Designing a minibinder for an Asp23/Gls24 family protein

The binder covers the edge of a beta sheet and the neighboring helix and loop residues of its target, an Asp23/Gls24 family envelope stress response protein from Actinomycetes. The 65-residue starting design pairs its third strand with that edge and rests two helices nearby. All structures and binding effects described here are computed, not measured.

Target sequence: MSERGTLTIEDRVIERIATRAVTELDGLGGTTRLFGDDQAAKVSARVTGETAALDVRLSVEYPLSVASTTESARRHLRQRVGELAGLTVSRVDITVTALRPRAAETRRVR

Starting binder: MEIERLDENRIAYRWTLKELKELPEPDDMFRELYKRYPEAELRILELPDGRLLVEIIVDLAHPNQ

Backbone model:
Amino acid sequence: MSERGTLTIEDRVIERIATRAVTELDGLGGTTRLFGDDQAAKVSARVTGETAALDVRLSVEYPLSVASTTESARRHLRQRVGELAGLTVSRVDITVTALRPRAAETRRVR
Amino acid sequence: MEIERLDENRIAYRWTLKELKELPEPDDMFRELYKRYPEAELRILELPDGRLLVEIIVDLAHPNQ
Repeated sequence: MSERGTLTIEDRVIERIATRAVTELDGLGGTTRLFGDDQAAKVSARVTGETAALDVRLSVEYPLSVASTTESARRHLRQRVGELAGLTVSRVDITVTALRPRAAETRRVR
Repeated sequence: MEIERLDENRIAYRWTLKELKELPEPDDMFRELYKRYPEAELRILELPDGRLLVEIIVDLAHPNQ
């Protein structure tokens, strides 16, 4: 039989590892939408041989620095993917879809 | 910094990360852009030579104010 070509189990495993790794960092969230308030960041992965390229979509909570926060995310992703999957991350592109204020205040009557 | 009009409604602003860090308070600039253009996207792209490119694309069709 033929071997597959485009999507492998490694791609999906790496996507899950990376998505979880982003949730381990403070001040990063997923894209905001409709309902599903805090969604985890979304990561797409492409594994080739022993390398992985990652495309990340996330939001950053201000007043955190975008540059510092995304550099920490890039570093953490390289570390966790390397530790858990043994792959070298060759590229991390990050899209910041929103800058969100701290979600802290909830008003109530009574 | 480079500025490029992508089409009739979108403009891209681009810096290397090094250039961006030399600006005073670049995060205030990002916040003002997102406040004015809530559908803006900021991307930090890793170039093949290892440099980081920061790109902001704003959509002029949906200004907030």

Each trial makes mutations in the parent sequence, the best binder so far, and is judged against it.

Q: In trial 1, what do E41L and L45F do to the binder's third strand?

A: They are predicted to weaken binding and are dropped. Position 41 has no steady target contact as glutamate or leucine, and F45 rests against target D93 just as leucine does. The contacts leave the loss unexplained.

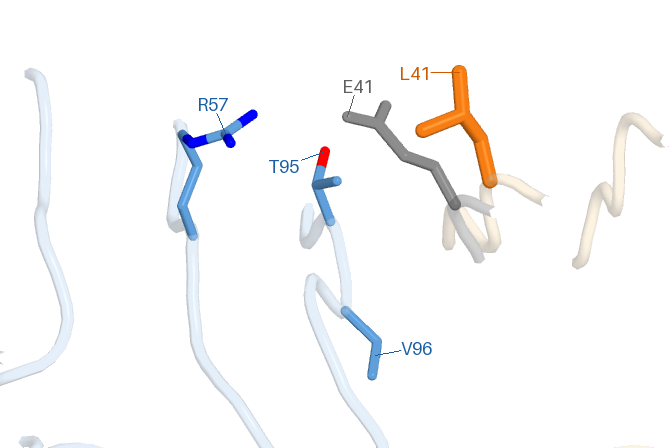
E41L near target R57, T95 and V96, with the old side chain gray, the new one orange and target residues blue. Only one of the repeated predictions is pictured each time, with dashes for its possible hydrogen bonds; the text follows the consensus of the predictions, so the two can differ.

Q: How does trial 2 fare with E46D in the third strand and L52M in the fourth?

A: Predicted affinity is lower, so the parent sequence stays. D46 retains the salt bridges to target R74 and R78 and the hydrogen bonds to V92 and D93, while binder residue 52 still touches R74. The shorter aspartate may make these bonds less comfortably, though methionine could also be responsible.

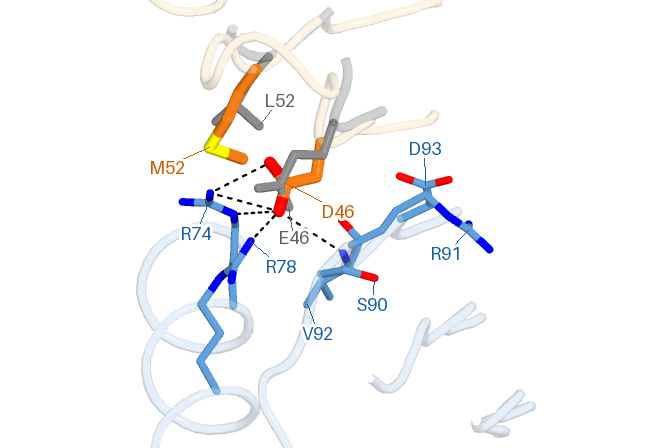
E46D and L52M with target R74, R78, V92 and D93.

Q: What follows from F30L in the second helix and R43E in the third strand in trial 3?

A: This variant is expected to be a much weaker binder and is discarded. It docks differently: residue 30 trades target V66 for I9, and residue 43 leaves target T95 for salt bridges with R16 and R20. A smaller hydrophobic side chain and a reversed charge may together favor the move.

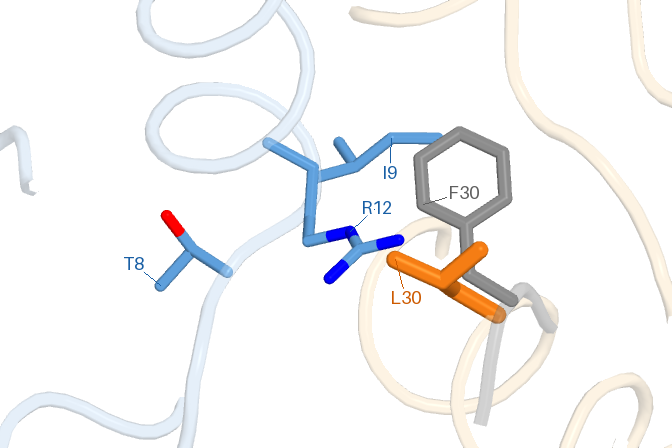
F30L near target T8, I9 and R12, with the old binder laid onto the new pose.

Q: What does L42W, in the third strand, do in trial 4?

A: It is predicted to be strongly deleterious and is not kept. Tryptophan preserves the backbone hydrogen bond and packing with target V96 and also reaches L99, but binder Y34 loses its hydrogen bond to V96. The large ring probably crowds a space that suits leucine.

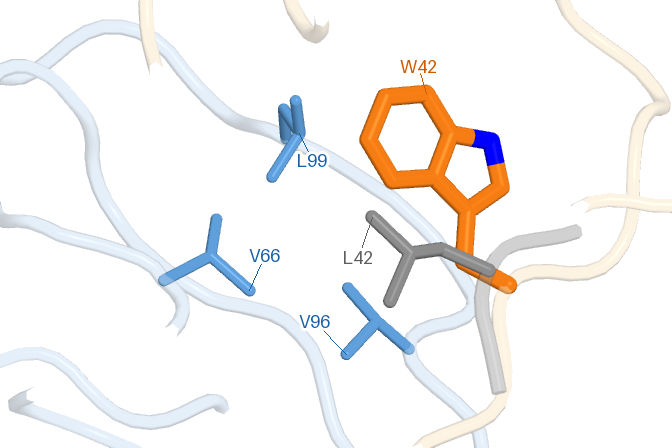
L42W with target V66, V96 and L99.

Q: Trial 5 puts R31Y and Y34F in the second helix. What happens?

A: The pair is predicted to strengthen binding and joins the parent sequence. Y31 keeps arginine's contact with target Y62 and adds L99. F34, lacking a hydroxyl, gives up the hydrogen bond to target V96 but touches T97 as well as L99, while binder I44 loses target T70. Aromatic packing around L99 plausibly outweighs the losses, though neither mutation can be credited alone.

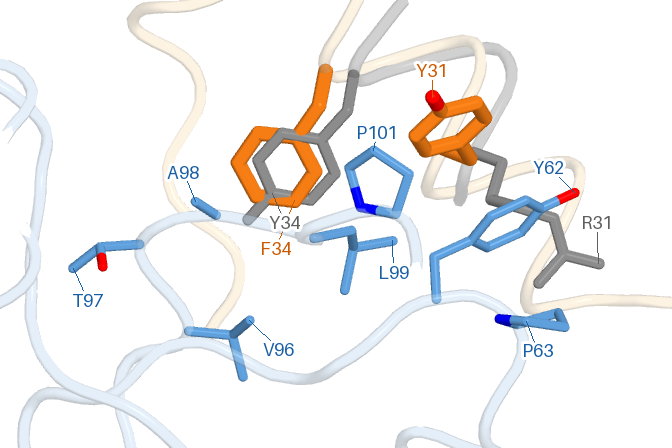
R31Y and Y34F with target Y62, V96, T97 and L99.

Q: How does D27I, in the same helix, fare in trial 6?

A: Predicted affinity is lower, and D27 stays. Aspartate lies against target S65 and hydrogen-bonds to the backbone of V66. Isoleucine instead touches target Y62, P63, L64 and L99, and binder I44 loses a backbone hydrogen bond to target R74. Aspartate may cap the start of the target helix, which a nonpolar side chain cannot do.

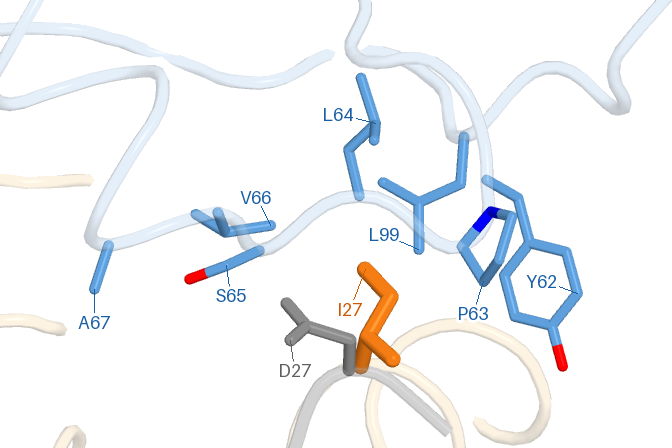
D27I with target Y62, L64, S65, V66 and L99.

Q: What comes of trial 7, with K21N in the first helix and E46R in the third strand?

A: The mutations are predicted to be deleterious and are dropped. N21 loses the salt bridge to target E71. R46 forfeits glutamate's salt bridges and hydrogen bonds and brings positive charge close to target R74. Binder L45 and L52 also lose contacts, although E41 gains target R57 and T95. Poorer charge pairing is the likely cost.

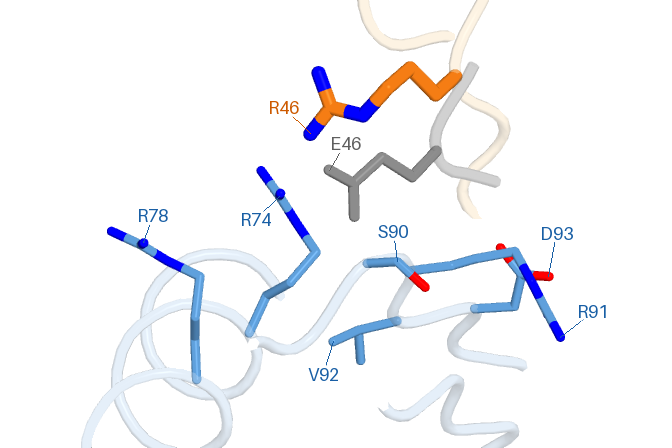
E46R with target R74, R78, V92 and D93.

Q: In trial 8, what do L17I in the first helix and F30Q in the second do?

A: They are predicted to weaken binding greatly, so the parent sequence stands. Residue 17 loses target E71. Where phenylalanine sits against target V66, glutamine only grazes V66 and L99. Contacts also shift along the third strand, but losing the hydrophobic cover on V66 may matter more.

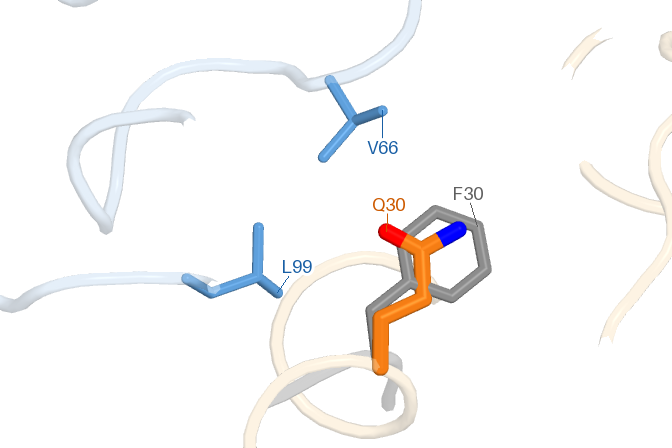
F30Q with target V66 and L99.

Q: What is the effect of E39R, in a binder loop, in trial 9?

A: Predicted affinity is higher, and R39 is carried forward. Neither glutamate nor arginine touches the target consistently here, so direct contacts do not explain why the charge reversal helps.

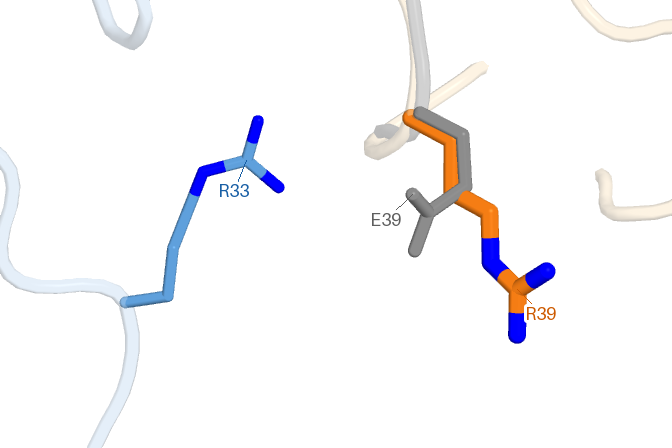
E39R with target R33.

Q: And P63E, in the loop near the binder's end, in trial 10?

A: It is predicted to be neutral, and the parent sequence keeps proline. Neither residue has a steady partner on the target, which fits the lack of change.

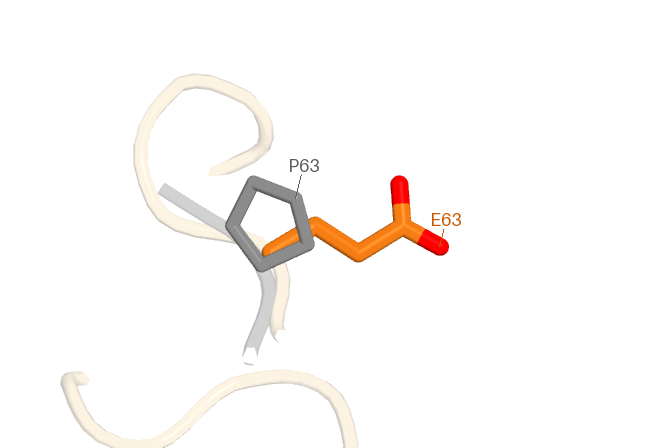
P63E, with no target residue close enough to draw.

Q: Trial 11 combines Y31Q in the second helix with L42F in the third strand. What results?

A: The variant is expected to be a far weaker binder and is set aside. Q31 keeps target Y62 but loses L99 and P101. F42 keeps its backbone bond to target V96 but loses leucine's packing against V66 and V96. Binder D28 loses a hydrogen bond to target Y62, while binder D27 gains one to S65. Poorer nonpolar packing at either mutated site could explain the drop.

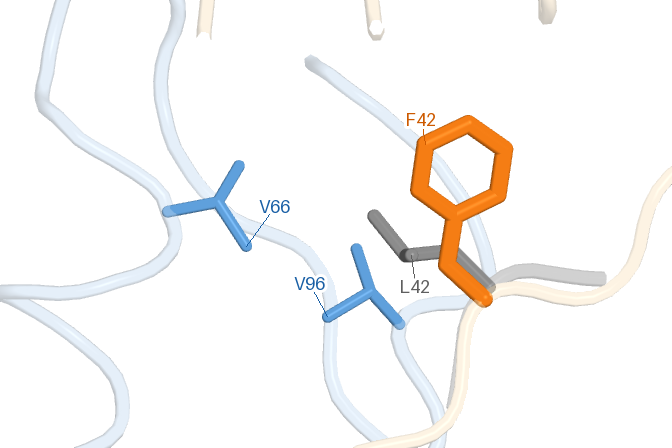
L42F with target V66 and V96.

Q: How do L17E in the first helix and R43Y in the third strand fare in trial 12?

A: Together they are predicted to be beneficial, and both enter the parent sequence. Residue 17 loses target E71, and Y43 takes over arginine's contact with target T95. Binder F34 gains target V96 and I44 gains T70, while L42 loses V66. Tyrosine suits beta strands and may help seat this one, but its effect is not isolated.

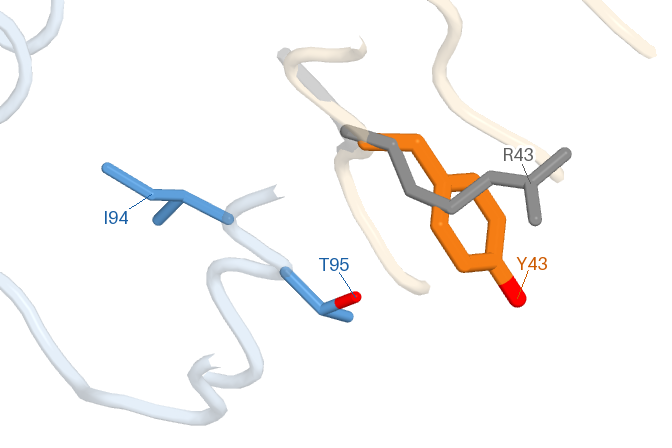
R43Y with target I94 and T95.

Q: What does K35L, in the second helix, do in trial 13?

A: Predicted affinity is about the same, so K35 remains. Charged or hydrophobic, this side chain makes no lasting contact with the target.

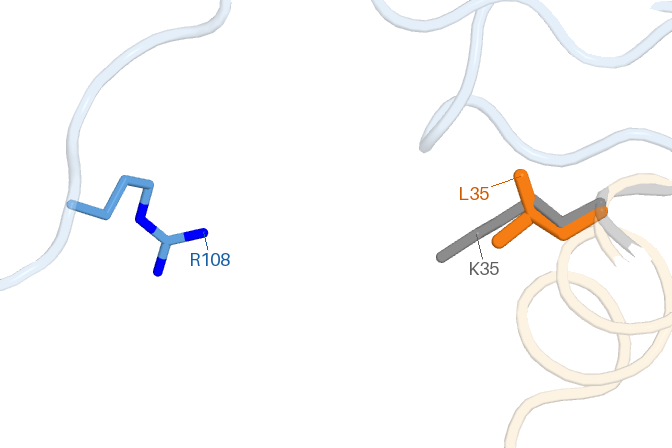
K35L with target R108.

Q: What happens in trial 14 with Y31R in the second helix and I44V in the third strand?

A: Predicted affinity is much lower, and neither is kept. R31 touches target Y62 but not L99, while V44 preserves the contact with target T70 and the backbone bond to I94. Binder F34 loses target V96 and T97, and D28 loses Y62, despite gains by binder D27 and L42. Disrupted aromatic packing is a plausible cause, though the smaller valine may contribute.

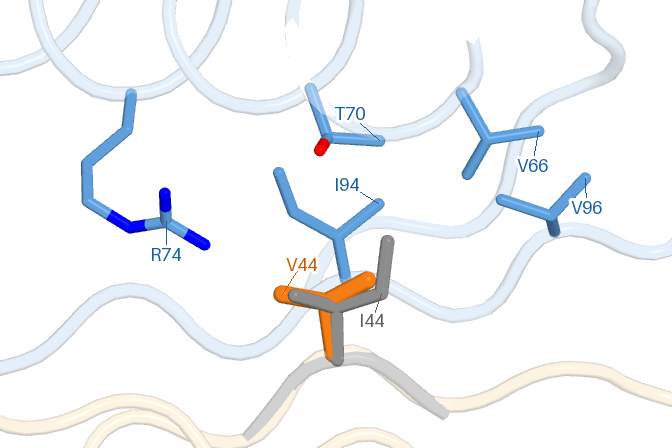
I44V with target V66, T70, R74 and I94.

Q: In trial 15, what do F34V in the second helix and I44N in the third strand do?

A: They are predicted to be highly deleterious and are dropped. In the parent sequence, F34 covers target V96 through L99, and I44 meets target T70 and I94. The variant cannot be placed reliably, so its contacts are unknown. Shrinking one hydrophobic side chain and making the other polar may undermine the interface.

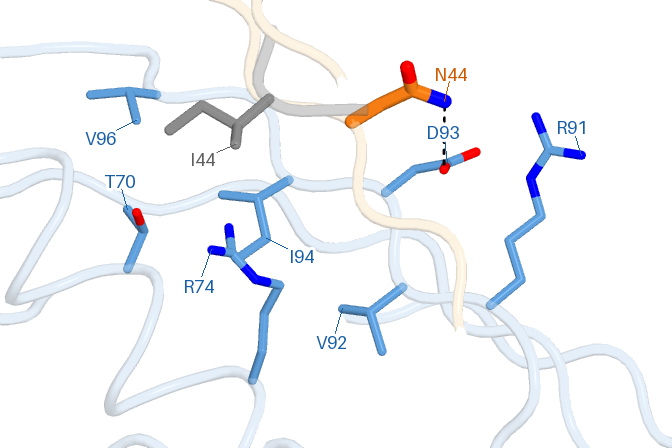
I44N with target T70, R74 and I94.

Q: What comes of D27V in the second helix and L45S in the third strand in trial 16?

A: They are predicted to weaken binding sharply, leaving the parent sequence unchanged. No trustworthy binding arrangement emerges. Valine cannot reproduce aspartate's hydrogen bond to target V66, and serine offers less surface than leucine to target D93, so either might contribute.

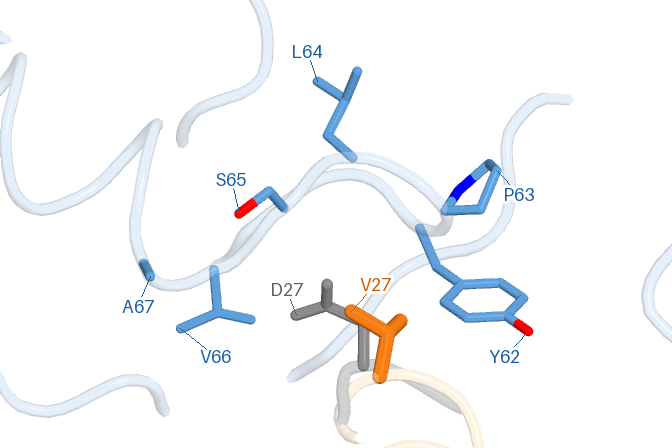
D27V near target Y62, S65 and V66, with the variant laid onto the earlier design's pose.

The best design carries L17E, R31Y, Y34F, E39R and R43Y. Its interface is modelled with confidence, and its predicted affinity is far higher than the starting design's.

Final binder: MEIERLDENRIAYRWTEKELKELPEPDDMFYELFKRYPRAELYILELPDGRLLVEIIVDLAHPNQ

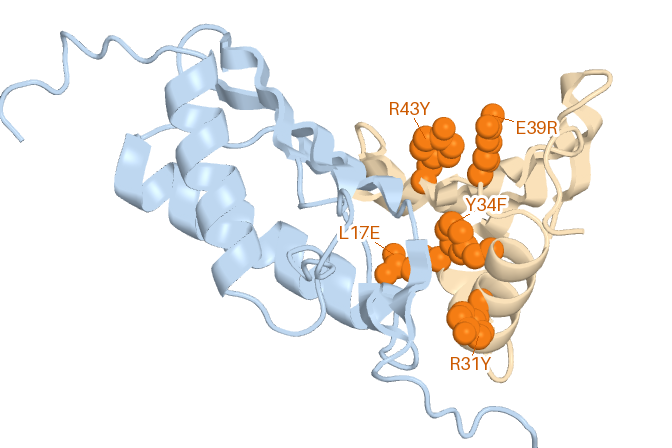
The final complex, with the target pale blue, the binder pale orange and side chains that differ from the start as orange spheres.

The predictions favor a binder strand that pairs with target V96 and I94 through positions 42 and 44, holding leucine and isoleucine there, with tyrosine at 43 and leucine at 45. They favor aromatic side chains on the second helix, with F30 against target V66 and Y31 and F34 around target L99. They also favor two acidic anchors: binder D27 at the start of the target helix and E46 facing target R74 and R78. Arginine at binder position 39 is preferred without an evident contact. They disfavor bulky rings at 42, nonpolar residues at 27 and, judging from paired mutations, positive charge at 46 or removal of the rings at 30, 31 and 34.